The target is Cmr5, a protein of the type III-B CRISPR system: MSKLAELFENEAIKDFGKALRRALRIGEDYSSLVELEYVESKEQFVEAIKRFLRRYETLAKKGYKGKPLTRPKETSLVELMRLVDEYGVKLVRSALISYTLVKGGEENE

The starting binder is an antibody Fv: VH: EVQLVESGGGLIQPGGSLRLSCSASEFTISDYFMTWVRQAPGKGLEWVSIILNEKYMNYADSVKGRFSISRDDSRNTLYLQMNSLRAEDTAVYYCARERESPSSAFWSQAFDIWGQGTMVTVSS VL: QSALTQPPSASGSPGQSVTISCTGTRSNDWEDKYVSWYQQHPGKAPKLIISEDNIRPSGVPARFSGSKSGNRASLTVSGLQTEDEADYYCSSYDAFTMKFVFGTGTKVTVL

Numbering is sequential along each chain. Binder residues are marked VH or VL, and unmarked residues belong to the target. All structures and outcomes here come from computation rather than experiment.

The site comprises helical residues from Val46 to Lys61, a loop from Arg71 to Lys73, and the helix that follows. Target Glu74 is central: VH Gln109 and VL Tyr93 hydrogen-bond to it, while VH Phe33, VH Trp107 and VL Ala95 surround it. VL Phe96 lies in a largely hydrophobic patch of Val46, Ile49, Lys50, Leu77 and Met81. Each mutant is built on the running best, initially this Fv.

## Mutant 1: VH F33W + L52F + S103I

VH F33W + L52F + S103I makes predicted binding much weaker. Originally, VH Phe33 rests against Glu74, VH Leu52 grazes the same helix, and VH Ser103 makes a backbone hydrogen bond with Arg71. All three side chains grow, so crowding is plausible, but the mutant has no reliable pose to show it. The starting design stays.

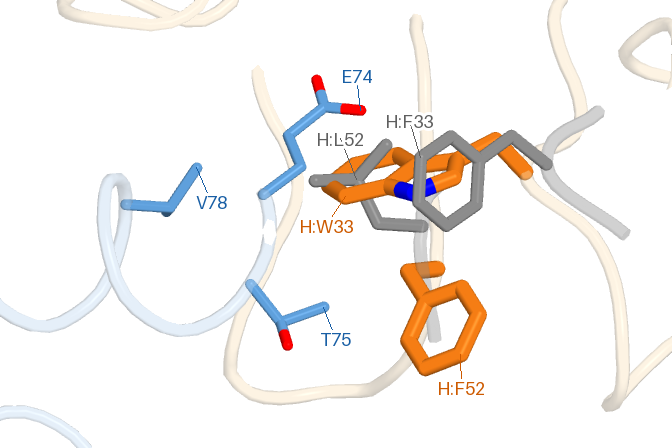
VH F33W and L52F near Glu74, Thr75 and Val78, with old side chains gray, new ones orange and target residues blue. Dashes in these pictures mark polar contacts in a single prediction; the text counts only contacts that most of the models share.

## Mutant 2: VH F33L + VL Y34R + VL Y93A

Taken together, VH F33L + VL Y34R + VL Y93A appears to disfavor modelled binding strongly. The replacements remove two rings and a hydrogen bond from around Glu74, and add a charge where VL Tyr34 brushes Glu57. The complex can no longer be placed with confidence. Stripping Glu74 of its partners is a likely cause, though no replacement is isolated. None is kept.

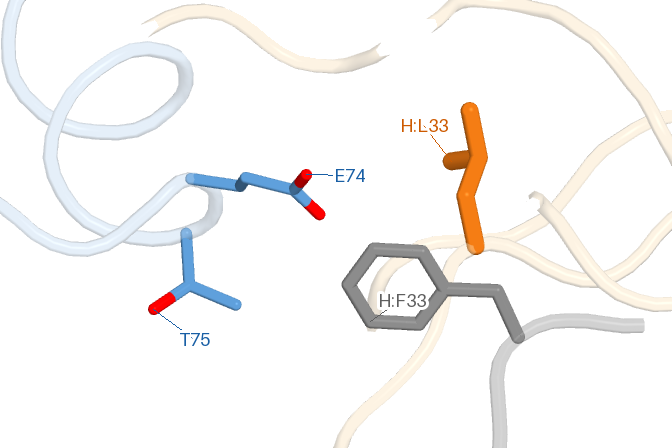
VH F33L beside target Glu74 and Thr75.

## Mutant 3: VH Q109S

The VH Q109S mutant, modelled with the target, seemingly binds about as well as the running best. Serine is too short to keep the glutamine's hydrogen bond to Glu74, and the acidic VH Glu98 now lies near that carboxylate. The lost bond apparently contributes little. Glutamine is retained.

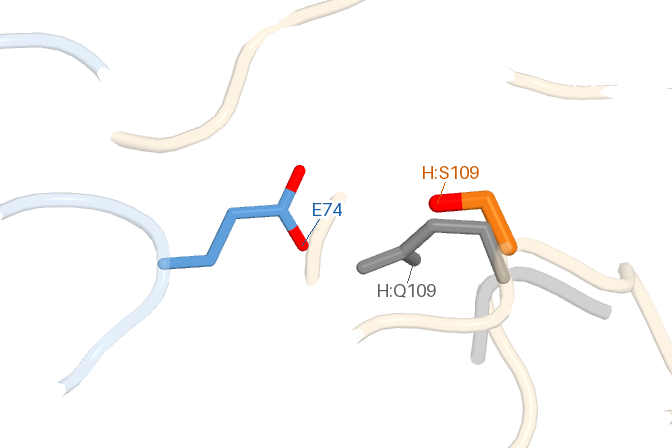
VH Q109S beside target Glu74.

## Mutant 4: VH L52F + Y56N + S103K

Introduced into the binder, VH L52F + Y56N + S103K severely compromises predicted affinity. VH Tyr56 had covered Thr75, Val78 and Glu79, hydrogen-bonding to the last. Asparagine offers less surface, phenylalanine adds bulk beside the same helix, and lysine may repel Arg71. Without a dependable pose, these explanations remain guesses, and the set is dropped.

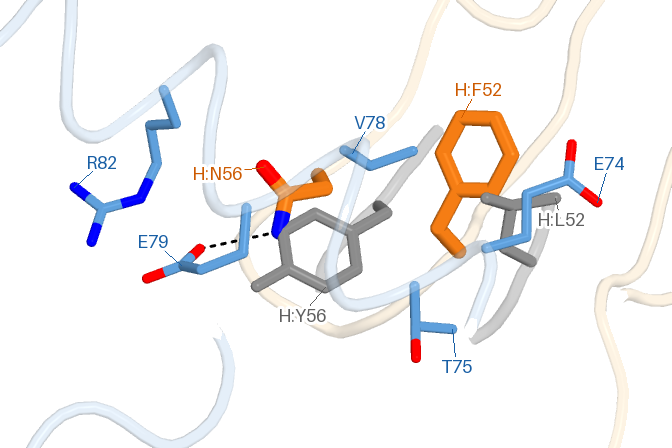
VH Y56N and L52F near target Glu74, Thr75, Val78, Glu79 and Arg82.

## Mutant 5: VL D29F

The VL D29F mutant is expected to bind more strongly than the running best. The aspartate only grazes Lys50, and the phenylalanine makes no lasting target contact. Elsewhere, VL Asp32 loses its salt bridge to Arg54, VH Ser103 its bond to Arg71, and VH Phe106 its contact with Leu53, while VL Lys33 approaches Lys50. These changes do not explain the gain, which may reflect an altered loop shape. VL D29F is carried forward.

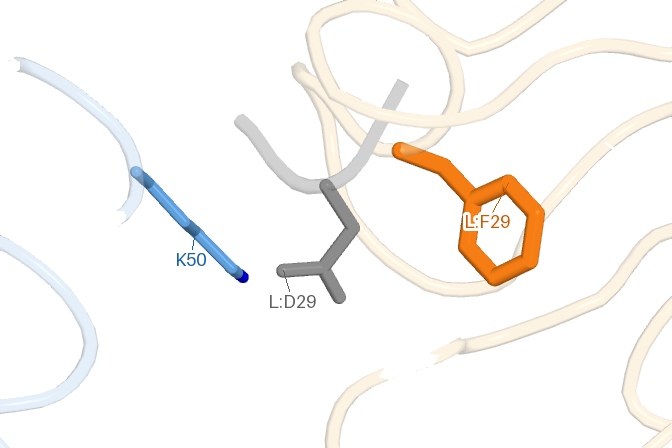
VL D29F near target Lys50.

## Mutant 6: VL Y93L

VL Y93L makes computed binding far weaker. The tyrosine both presses against Glu74 and hydrogen-bonds to it; with leucine, no trustworthy pose emerges. This single replacement suggests that the ring, its hydroxyl or both are important, consistent with mutant 2. Tyrosine stays.

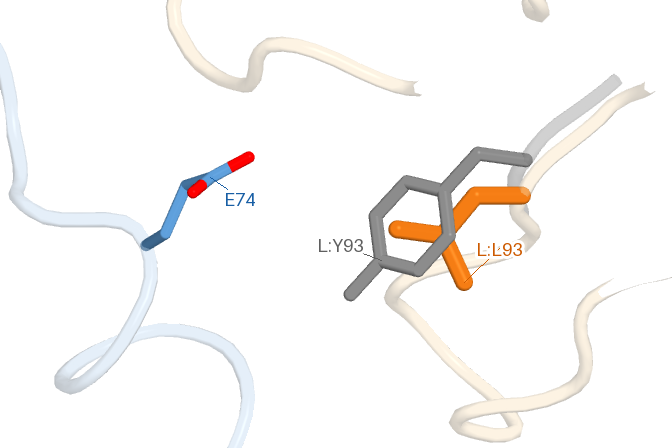
VL Y93L beside target Glu74.

## Mutant 7: VL E31D

Taken on its own, VL E31D appears to disfavor binding in the model. The glutamate makes only glancing contact with Arg54, whereas the shorter aspartate, with the same charge, gains a backbone hydrogen bond to it. The contacts therefore do not account for the loss, and the replacement is discarded.

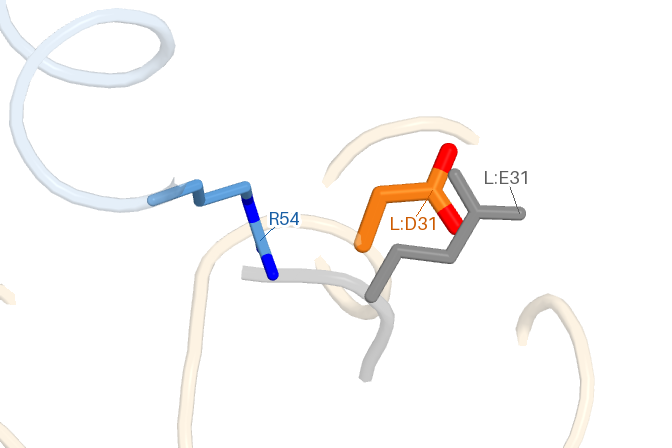
VL E31D beside target Arg54.

## Mutant 8: VH Y56R

Modelled in the complex, the VH Y56R mutant is seemingly a much weaker binder. Arginine keeps the contact with Val78 and trades the tyrosine's hydrogen bond to Glu79 for a salt bridge, but it leaves Thr75 and lies against Arg82. Repulsion between the two arginines may outweigh the new ion pair. The running best is unchanged.

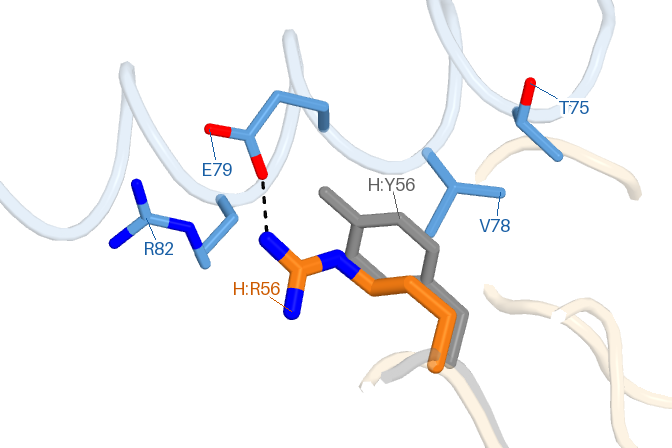
VH Y56R among target Thr75, Val78, Glu79 and Arg82.

## Mutant 9: VH N53D + S103L + S104G

Introducing VH N53D + S103L + S104G sharply reduces predicted affinity. The original contacts are light: VH Asn53 skims Thr75, and both serines skim Glu57 and Arg71. The mutant's pose is too uncertain to interpret, although glycine could loosen the loop and leucine may suit these charged neighbors poorly. The set is not kept.

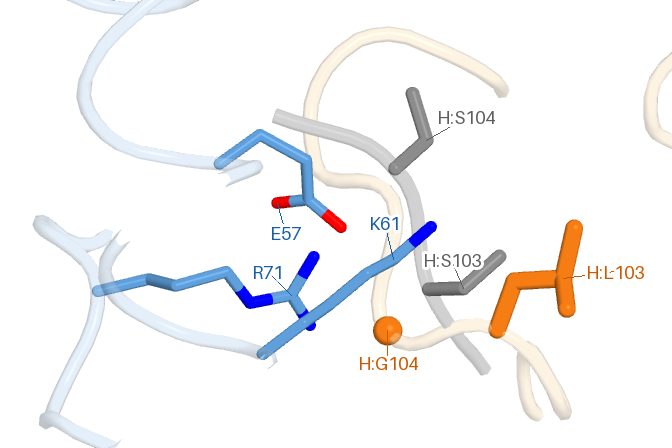
VH S104G and S103L, laid onto the earlier design's pose, near target Glu57, Lys61 and Arg71.

## Mutant 10: VH Y56T + VH W107Y + VL M98V

The VH Y56T + VH W107Y + VL M98V mutant is predicted to bind more strongly than the running best. VH Tyr107 gives up the tryptophan's contact with Leu53, but still lies along Pro72, Lys73, Glu74 and Leu77 and adds a hydrogen bond to the Pro72 backbone. VH Thr56 relinquishes Thr75 and Glu79, yet both it and VL Val98 keep their hold on Val78. VH Leu52 also settles against Glu74.

A hydroxyl-bearing ring may suit the target loop's available backbone, and compact side chains may suffice at Val78. The credit cannot be divided, and all three replacements are carried forward.

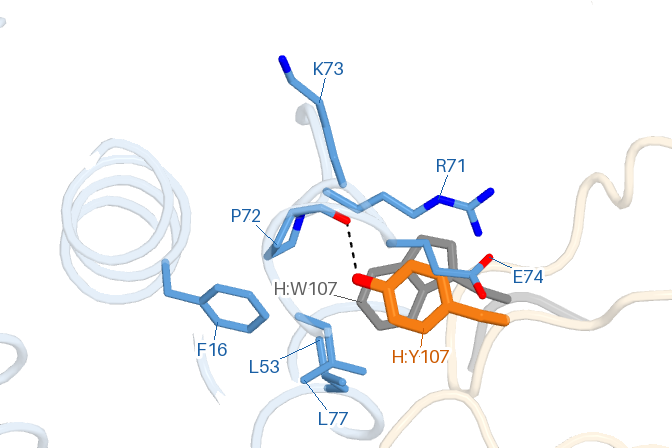
VH W107Y with target Leu53, Leu77 and the stretch from Arg71 to Glu74.

## Mutant 11: VH F111L

VH F111L makes predicted binding stronger. Neither side chain consistently reaches the target. However, VH Phe33 gains contact with Thr75 and VH Ser101 forms a backbone hydrogen bond with Arg71, while VH Leu52 leaves Glu74. The effect is presumably indirect, perhaps through repacking at the base of CDR-H3. The leucine joins the running best.

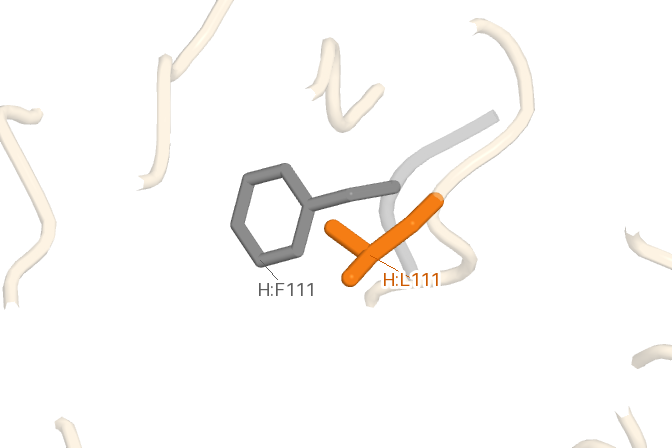
VH F111L, with no target residue close enough to be drawn.

## Mutant 12: VH Q109H

On its own, VH Q109H appears to favor modelled binding. Histidine preserves the hydrogen bond to Glu74 and also rests against that residue, although the acidic VH Glu100 now lies nearby. Since serine lost the bond at no evident cost, the ring's added packing is the likelier benefit. Histidine is carried forward.

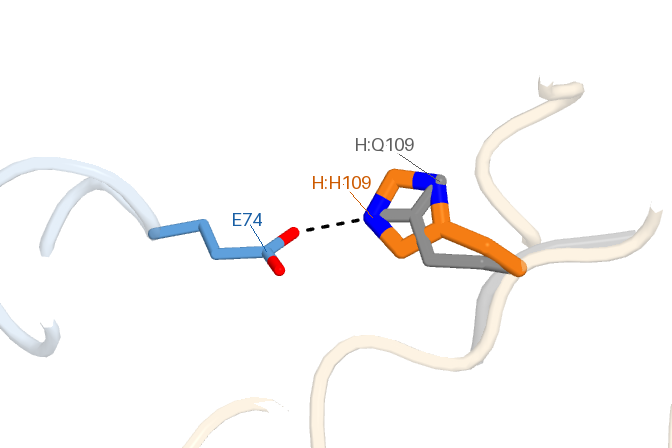
VH Q109H beside target Glu74.

## Mutant 13: VH N53H

The modelled VH N53H mutant is seemingly no different as a binder. Histidine, like asparagine, merely brushes Thr75, and VH Phe33 loses its contact with that threonine. This peripheral position seems to gain nothing from the ring, and asparagine remains.

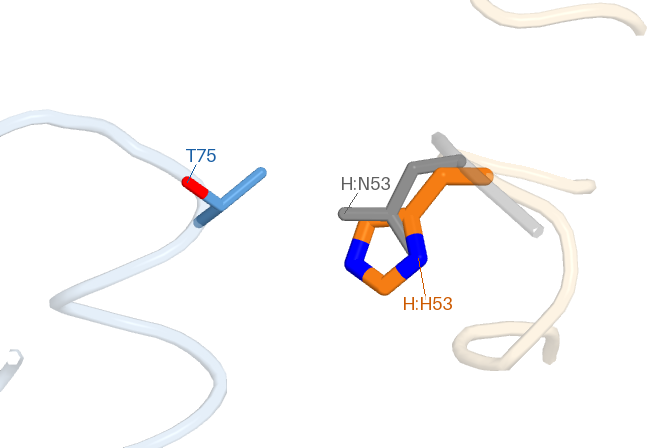
VH N53H near target Thr75.

## Mutant 14: VH S103T + S104Y + F106W

Introduced together, VH S103T + S104Y + F106W lowers computed affinity. VH Thr103 loses the serine's faint contacts, VH Tyr104 exchanges a backbone hydrogen bond with Arg71 for contact with Lys61, and VH Trp106 meets Leu53 instead of Lys50 and Arg54. VH Ala105 leaves Glu57 and bonds to Arg71, while VL Tyr34 bonds to Glu57. The larger rings may displace the loop at a cost that these new hydrogen bonds do not repay. The set is rejected.

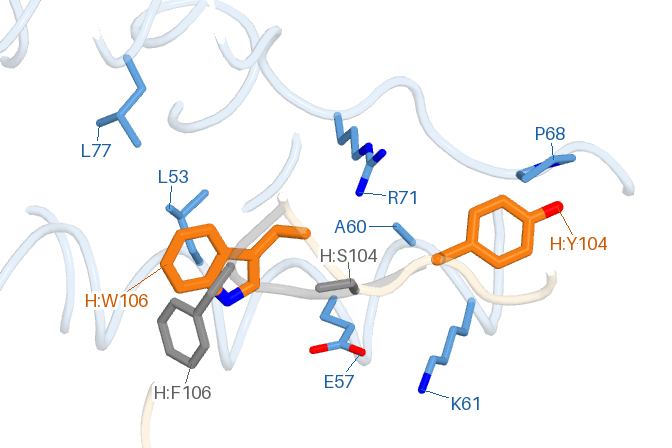
VH F106W and S104Y, with the old binder laid onto the new pose, near target Leu53, Glu57, Lys61 and Arg71.

## The resulting design

The overall best is mutant 12, which carries VH Y56T + W107Y + F111L + Q109H and VL D29F + M98V. Its interface is confidently modelled, and its predicted binding is far stronger than that of the starting Fv.

Its sequence is: VH: EVQLVESGGGLIQPGGSLRLSCSASEFTISDYFMTWVRQAPGKGLEWVSIILNEKTMNYADSVKGRFSISRDDSRNTLYLQMNSLRAEDTAVYYCARERESPSSAFYSHALDIWGQGTMVTVSS VL: QSALTQPPSASGSPGQSVTISCTGTRSNFWEDKYVSWYQQHPGKAPKLIISEDNIRPSGVPARFSGSKSGNRASLTVSGLQTEDEADYYCSSYDAFTVKFVFGTGTKVTVL

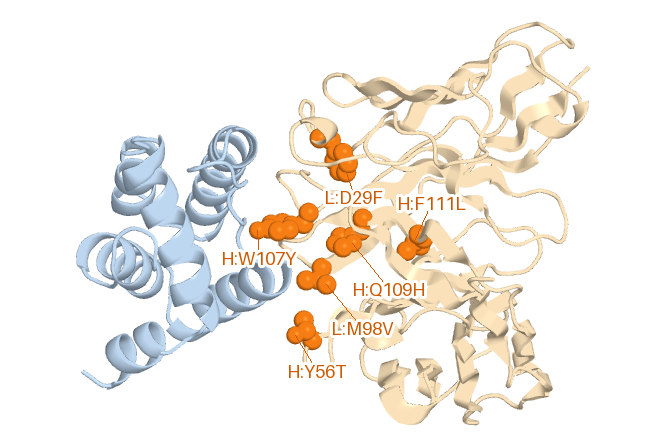
The final complex, with the target pale blue, the binder pale orange and side chains that differ from the start as orange spheres.

The predictions favor enclosing Glu74 with rings, including some that donate hydrogen bonds: VL Tyr93 and VH His109, supported by VH Phe33. The favored design also places VH Tyr107 along the Pro72 loop and the compact VH Thr56 and VL Val98 on Val78, three choices tested only together. VL Phe96, never varied, fills the hydrophobic patch. VH Phe106 lies across Lys50 and Arg54, while the acidic VL Asp32 and VH Glu100 pair with Lys50 and Arg71, respectively. Away from direct contact, the models prefer VL Phe29 and VH Leu111.

The predictions argue against an aliphatic residue at VL 93, aspartate at VL 31, and arginine at VH 56 beside Arg82. They also suggest caution with added bulk at VH 52 and from VH 103 to 106, although that evidence comes only from combined replacements.